Researcher: A strand phenylalanine lies beneath the binder's fourth helix in this site on a DUF3108 domain-containing protein from Gammaproteobacteria.

The target is: MKIIFLLLLGFSLSGNAFKSFEAEFTFSHHEFGNFKMTRKFIVDGSTAQSSFKLRPLLIFEYSQKSKLNISDSEVTSIRTEVKNNIPGVNPSFFAVDFSDTEVVSEELGFNITKQNKILDQLGSDLQMRLNIKNNIARFSFDVIDNDKGNVITRTYAVEGRERIKTSFGEFNCVKVSATADTASKIIYYLAPELDYLVIKSLVELKNGKINTLKINKKPKFLEG

The starting minibinder, our first baseline, is: MSVKEFFESLEKSDDEDGKKVAKAEKKELAEDPDKDDKKELKKAIKMLKKPNALPDLLGMVLYVVLSFLALQLGQGDPDDIEDLYDEFMRRRRQ

The predicted pose of the binder on its target:
């Protein structure tokens, strides 16, 4: 009797791993102040699309859209698309395609033979959210570096809990550090009450200055 | 293209490109954006009134974008971006 009831509860809870959402963030640059960034995440069954857009001075734009697959434990990347009109940045469009055996960009001129799963950058963020939701405190995975056309390993560790104030409430967040071959550590703050959304992240530079991303409005969850 | 090459390409901008950027910023301001967006646009328009200001504005945009990507994507070395922007600004002030 109780086992049958637990199976029905499990079956009724077998929806998407995360809710679709729209959110707005403030990027605070240590020298030049605040810039608006928007995020959109759409999930339908095992497929997902994650995107962001930054519009400095409104007429310039850098955007990324990532097509992903997601299960209860694993994220895979399918395709990255980047568009921009940022002066000095070339190309203005590029795509990265992820197959079973390789990671390829025609516009960027690379072809990487896979040794292990390789995520794009927005896929890596989603895998982090999933791992934290699943109570995995330490993990690593490989992420494409589009600029160099190579793979970097990012290593994550839960460092505790911290309350984060926002314009719309205060949330007890999971604090996660991430490191790679770079000298700088990134700190992420994930809010379980907000579907494990990353509501704040920061990097401290070797000169002691800090750049921050922080949610600036209540996220809009899309129930489908 | 490397971050250094990105900054170096900006030095080829001229005053006619600056007029086009200022016109585009004024057009956005006329669309009655929110308070924070208005503040950004007004600062950019004021900056572009100075002679030979376009490379400085574009350098700031590039620096902000690369700094953002270093955090948002874990892509690029944020300390290298600081050094390259400082070098760009040093050349501008000479």
């Amino acid at each position: 009797m109780k086992i049958i009831f637990l199976l029905l509860l499990g079956f009724s809870l077998s929806g998407n791993a995360f809710k679709s959402f729209e959110a707005e963030f403030t990027f605070s640059h240590h020298e030049f102040g605040n810039f608006k960034m928007t995020r959109k995440f759409i999930v339908d069954g095992s497929t997902a699309q994650s995107s962001f857009k930054l519009r400095p001075l409104l007429i310039f734009e850098y955007s990324q859209k990532s097509k992903l697959n997601i299960s209860d434990s694993e994220v895979t990347s399918i395709r990255t698309e980047v568009k921009n009109n940022i002066p000095g940045v070339n190309p203005s469009f590029f795509a990265v395609d992820f197959s079973d055996t390789e990671v390829v960009s025609e516009e960027l001129g690379f072809n990487i033979t896979k040794q292990n799963k390789i995520l794009d950058q927005l896929g890596s963020d989603l895998q982090m959210r999933l791992n934290i939701k699943n109570n995995i405190a330490r993990f690593s995975f490989d992420v494409i570096d589009n600029d160099k056309g190579n793979v970097i390993t990012r290593t994550y560790a839960v460092e505790g809990r911290e309350r984060i104030k926002t314009s719309f409430g205060e949330f007890n967040c999971v604090k996660v550090s991430a490191t790679a071959d770079t000298a700088s550590k990134i700190i992420y703050y994930l809010a379980p009450e907000l579907d494990y959304l990353v509501i704040k992240s920061l990097v401290e530079l070797k000169n002691g200055k800090i750049n921050t991303l922080k949610i600036n409005k209540k996220p809009k969850f899309l129930e489908g | 293209m490397s971050v250094k090459e990105f900054f170096e390409s900006l030095e080829k901008s001229d005053d006619e490109d600056g007029k086009k950027v200022a016109k585009a910023e004024k057009k956005e301001l006329a669309e009655d954006p929110d308070k924070d967006d208005k503040k950004e646009l007004k600062k950019a328009i004021k900056m572009l009134k100075k002679p030979n200001a376009l490379p400085d504005l574009l350098g700031m945009v590039l620096y902000v974008v690369l700094s953002f990507l270093a955090l948002q994507l874990g892509q690029g070395d944020p300390d290298d971006i600081e050094d390259l922007y400082d070098e760009f600004m040093r050349r501008r002030r000479q």

Modeller: Every structure and outcome here is computed, not measured. A design's mutations carry forward only if it beats the baseline.

Researcher: What do Phe68→Gln in helix 4 and Asp79→Phe in helix 5 do?

Modeller: The design comes out behind in the prediction. Gln68 keeps the target's Phe27 and Leu54 but loses Met37, Phe52 and Leu213, probably underfilling a hydrophobic pocket. Phe79 also forfeits hydrogen bonds to target Ser184 and Lys206, so either mutation could be responsible.

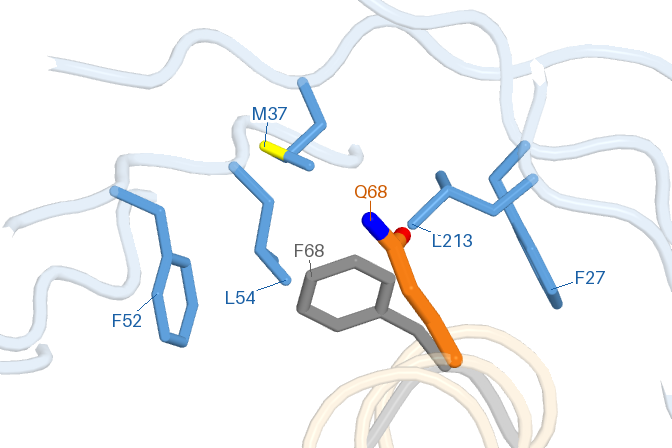
Phe68→Gln near target Phe27, Met37 and Phe52, with the old side chain gray, the new orange and target residues blue. Each close-up shows one of several predicted models, with close polar atoms joined by dashes; the text counts only contacts that most of the models share.

Researcher: And Ala44→Trp in helix 3 with Leu73→Phe in helix 4?

Modeller: They finish level with the baseline. Trp44 adds target Phe32 and Phe35, and Phe73 adds target Leu122 and Asp125, but the extra coverage brings no predicted advantage.

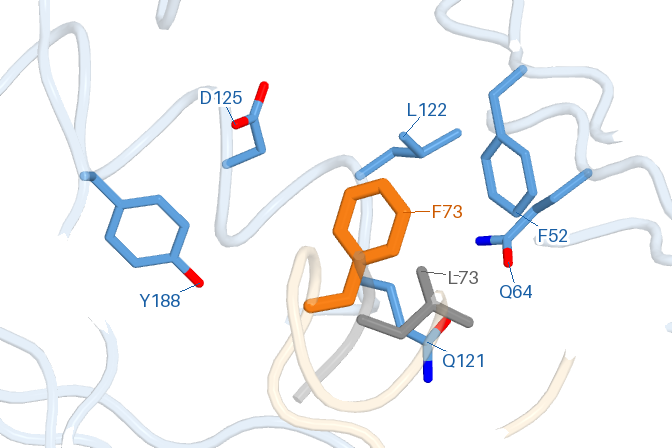
Leu73→Phe near target Phe52, Gln121, Leu122 and Asp125.

Researcher: What about Leu71→Lys and Leu73→Asp, both in helix 4?

Modeller: The prediction puts them behind. Lys71 hydrogen-bonds to target Ser201 but leaves much of leucine's pocket, including Phe27 and Ile186. Placing a charge there probably costs more than Asp73's new salt bridge to target Arg154 repays.

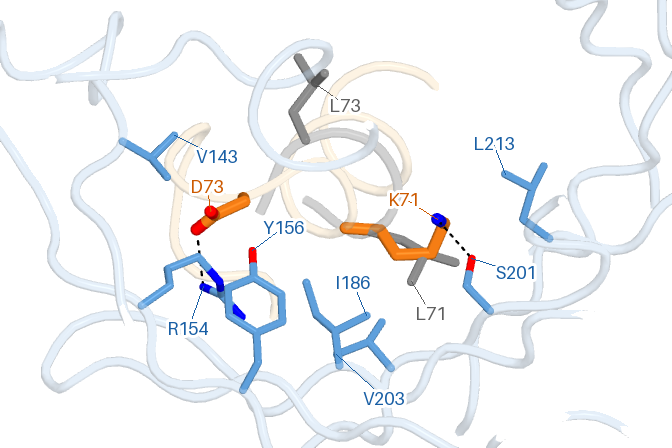
Leu71→Lys and Leu73→Asp near target Arg154, Ile186 and Ser201.

Researcher: In the same helix, Leu69→Tyr with Leu73→Gln?

Modeller: About even. Tyr69 stays against target Tyr62 and hydrogen-bonds to Asp147. Gln73 trades target Phe52 for hydrogen bonds to Tyr62 and Gln64, which may merely replace bonds to water.

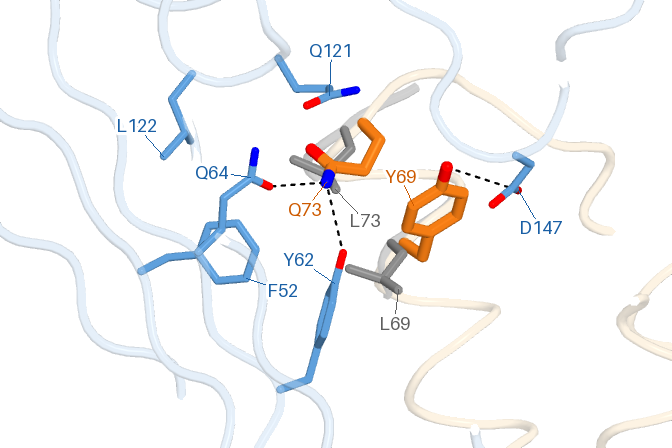
Leu69→Tyr and Leu73→Gln near target Tyr62, Gln64 and Asp147.

Researcher: And Tyr63→Ser with Leu73→Glu, also in helix 4?

Modeller: The prediction is essentially unchanged. Ser63 only grazes target His29 and Phe32 and loses the hydrogen bond to His30, while Glu73 leaves target Phe52. New hydrogen bonds elsewhere may compensate.

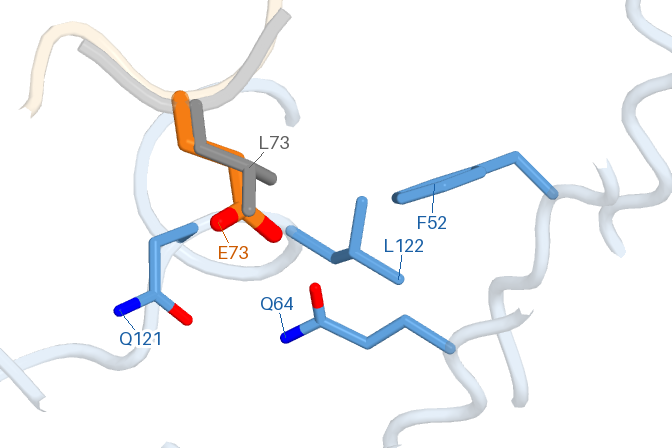
Leu73→Glu near target Phe52 and Gln121.

Researcher: How do Asp37→Glu and Glu40→Asn fare in helix 3?

Modeller: They come out ahead in the prediction and enter the baseline. The longer Glu37 keeps the salt bridge to target Lys36. Asn40 moves its hydrogen bond from the target backbone at Leu57 to that at Asn34 and rests against Phe35. This may seat the helix better along the strand, though neither mutation is isolated.

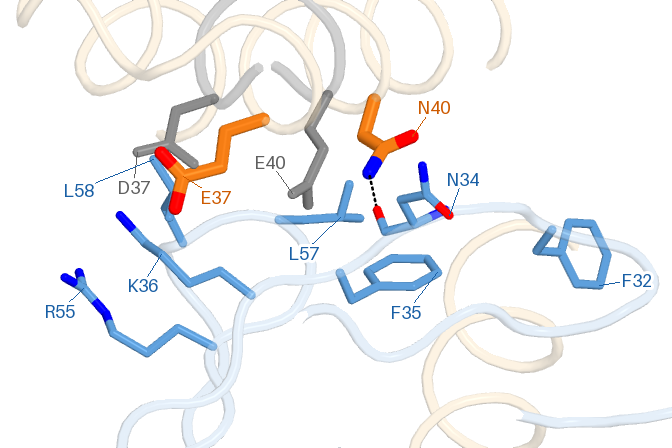
Asp37→Glu and Glu40→Asn near target Asn34, Phe35, Lys36 and Leu57.

Researcher: What about Phe6→Met in helix 1 and Glu28→Lys in helix 2?

Modeller: That ties with the new baseline. Met6 keeps target Gly88 but loses Val89. Lys28 touches target Leu58 and Ile59 as glutamate does, suggesting that charge matters little there.

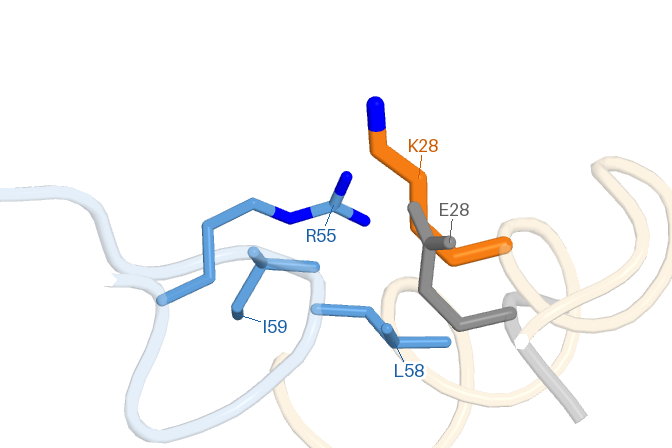
Glu28→Lys near target Arg55, Leu58 and Ile59.

Researcher: And Glu28→Trp with Gly76→Gln, in the loop after helix 4?

Modeller: Neither ahead nor behind. Trp28 adds a hydrogen bond to the backbone of target Leu57, and Gln76 one to target Asp147. The contacts don't explain the lack of gain.

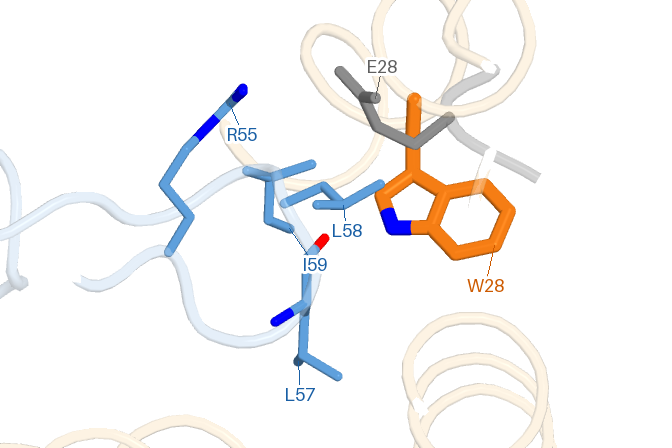
Glu28→Trp near target Leu57, Leu58 and Ile59.

Researcher: Val61→Met in helix 4 with Glu82→His in helix 5?

Modeller: The design holds level. Met61 keeps valine's contacts and reaches target Pro87, while His82 loses the hydrogen bond to target His30. The effects may cancel, or both be small.

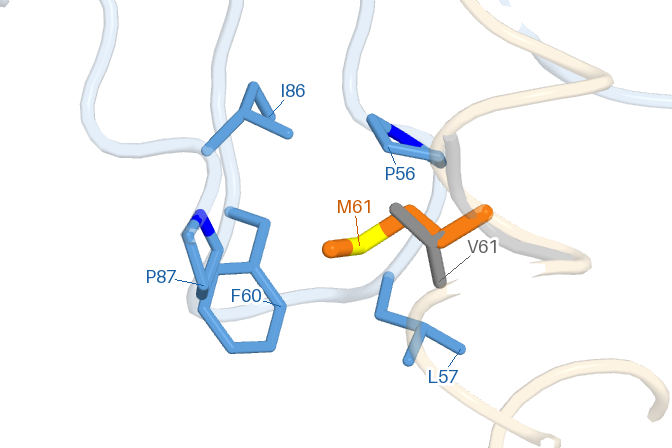
Val61→Met near target Pro56, Phe60 and Pro87.

Researcher: What if Glu28→Lys accompanies Pro78→Val in helix 5?

Modeller: There is no clear change. Val78 keeps target Leu205, adds Val203 and bonds through its backbone to Ser184. Elsewhere, salt bridges to target Lys36 disappear and one to Arg55 forms.

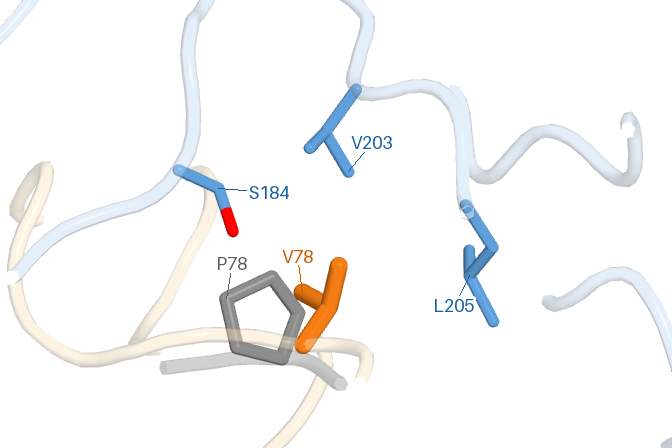
Pro78→Val near target Ser184, Val203 and Leu205.

Researcher: And Phe6→Val with Leu58→Arg in the binder's helix 4?

Modeller: Level again. Val6 loses target Val89, and Arg58 loses target Phe60 while keeping Pro87, so those lost loop contacts seem dispensable.

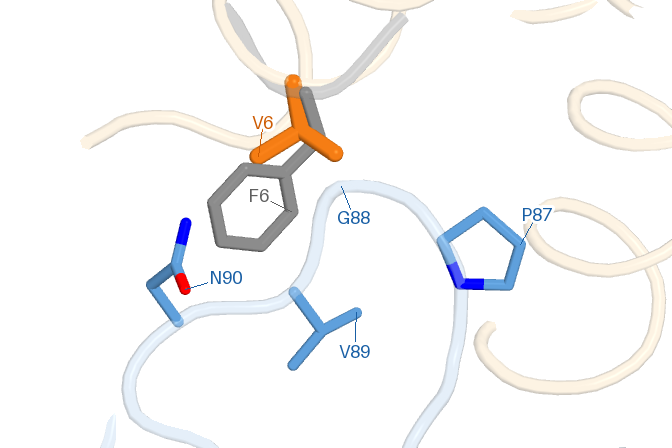
Phe6→Val near target Gly88 and Val89.

Researcher: How about Glu28→Ala with Val64→Ile in helix 4?

Modeller: They roughly match the baseline. Ala28 gives up target Ile59. Ile64 loses target Phe27 and His29 but remains a hydrophobic partner for Phe32 and Phe35, which may suffice.

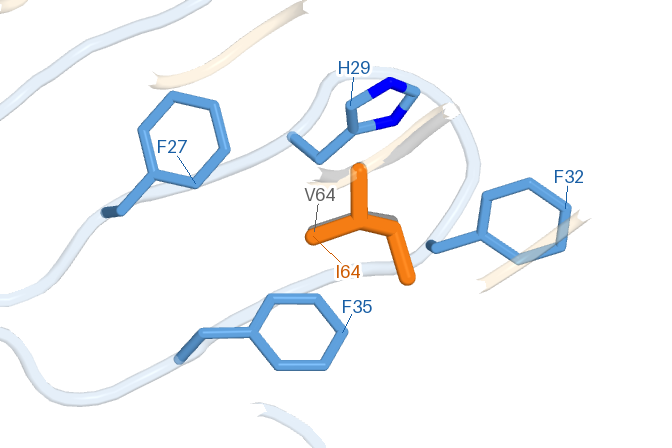
Val64→Ile near target Phe27, His29, Phe32 and Phe35.

Researcher: And Asn40→Leu with Leu71→Asp?

Modeller: This pair falls behind in the prediction. Asp71 hydrogen-bonds to target Asn211 but abandons most of the hydrophobic pocket, and Leu40 loses the bond to target Asn34. Both designs with a charge at binder position 71 suffer, suggesting it needs a nonpolar side chain, though each carries another mutation.

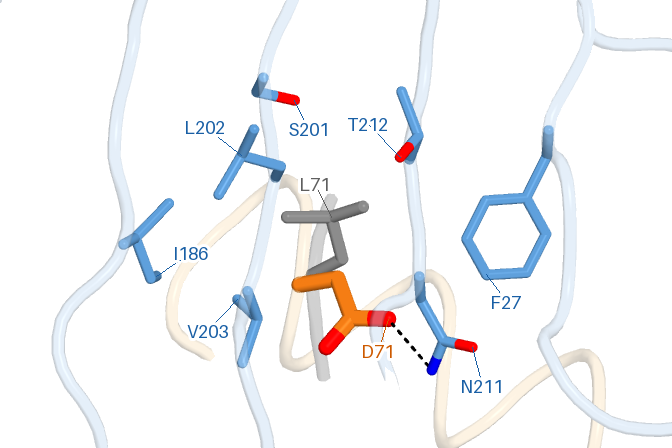
Leu71→Asp near target Phe27, Ile186, Val203 and Asn211.

Researcher: What happens with Phe68→Asp and Pro78→Tyr?

Modeller: The design comes out far behind in the prediction. No reliable bound arrangement emerges, so its contacts are unknown. A carboxylate replacing the ring among target Phe27, Met37 and Phe52 is a plausible cause, but bulky Tyr78 may contribute.

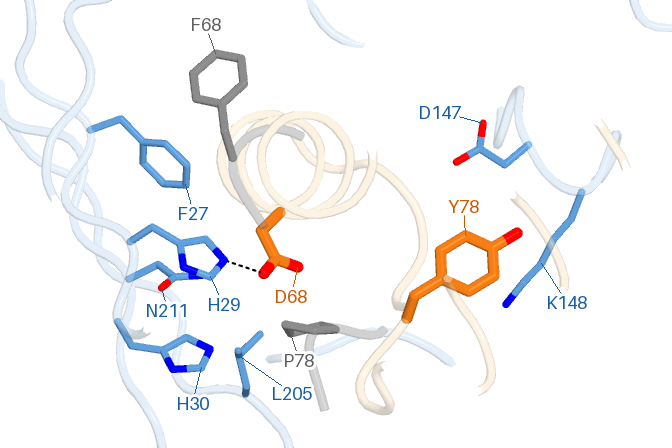
Phe68→Asp and Pro78→Tyr, shown with target Phe27, His29 and Leu205.

Researcher: And Ala24→Ile with Glu25→Leu in helix 2?

Modeller: The prediction places them ahead, and both join the baseline. Each touches target Ile59 as before, although Leu25 lacks glutamate's contact with target Leu57. More nonpolar surface probably suits this greasy loop better than a methyl group and an acid.

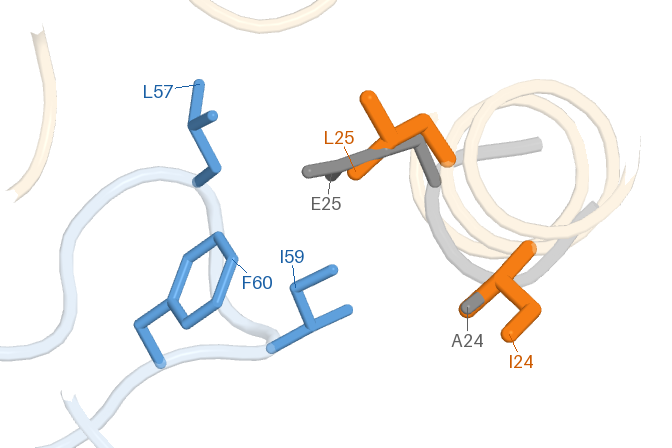
Ala24→Ile and Glu25→Leu near target Leu57, Ile59 and Phe60.

Researcher: What about Val64→Asp with Pro78→Glu?

Modeller: They come out behind. Asp64 loses target Phe27 and His29, but so does the tolerated isoleucine, so charge beside target Phe32 and Phe35 is the likelier problem. Glu78 gains hydrogen bonds to target Ser184 and Asn211, yet its charge near Val203 and Leu205 could also cost.

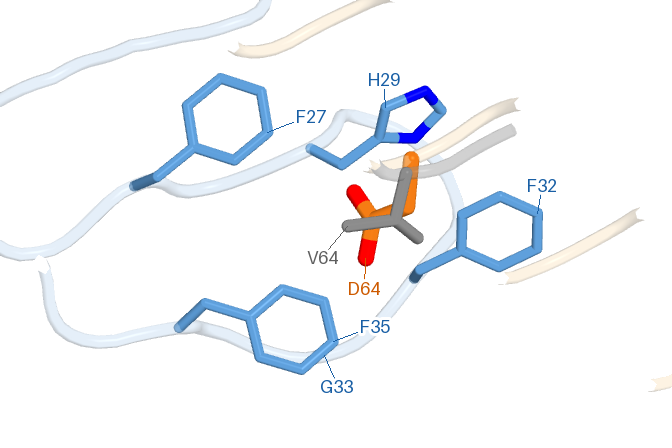
Val64→Asp near target Phe27, His29, Phe32 and Phe35.

Researcher: And Phe6→Met with Ser13→Phe, in the loop after helix 1?

Modeller: This design comes out ahead in the prediction and becomes the baseline. Ser13 has no lasting target contact, whereas Phe13 lies against target Pro87, which position 6 releases while keeping Gly88. Aromatic rings pair well with proline, and Met6 appears in an earlier tie, so Phe13 may be the main contributor, though it is never changed alone.

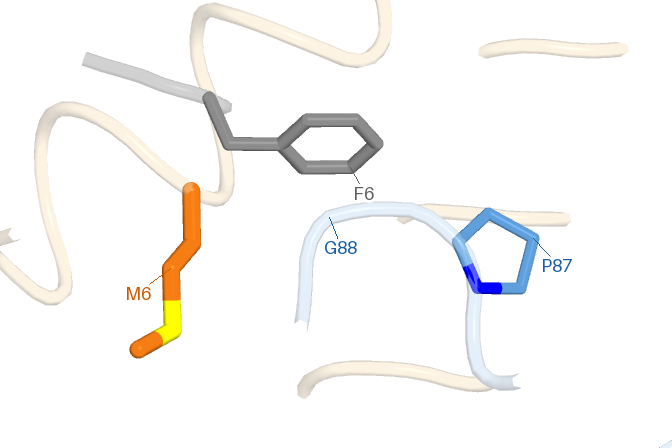
Phe6→Met near target Pro87 and Gly88.

Researcher: Which design is best overall?

Modeller: The one combining Phe6→Met, Ser13→Phe, Ala24→Ile, Glu25→Leu, Asp37→Glu and Glu40→Asn. It comes out far ahead of the start in the prediction, with a confidently modelled interface.

Its sequence is: MSVKEMFESLEKFDDEDGKKVAKILKKELAEDPDKDEKKNLKKAIKMLKKPNALPDLLGMVLYVVLSFLALQLGQGDPDDIEDLYDEFMRRRRQ

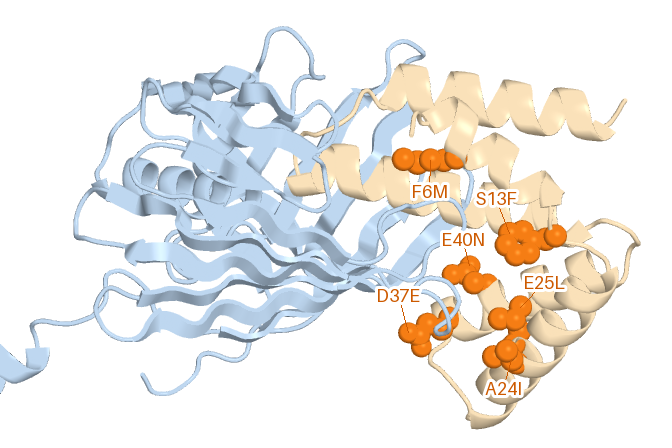
The final complex, with the target pale blue, the binder pale orange and side chains that differ from the start as orange spheres.

Researcher: So what does this target want from a binder?

Modeller: The predictions favor a hydrophobic face on helix 4 against the target's strands: aromatic Phe68, aliphatic Leu71, and valine or isoleucine at 64. Around that core, they favor nonpolar residues at 24 and 25 against target Ile59, a ring at 13 against target Pro87 alongside binder Met6, an acid at 37 for target Lys36, and asparagine at 40 for the backbone of target Asn34. Binder positions 28 and 73 tolerate varied chemistry. The predictions argue against charge at 71, acids at 64 or 68, and trading hydrophobic core packing for extra hydrogen bonds.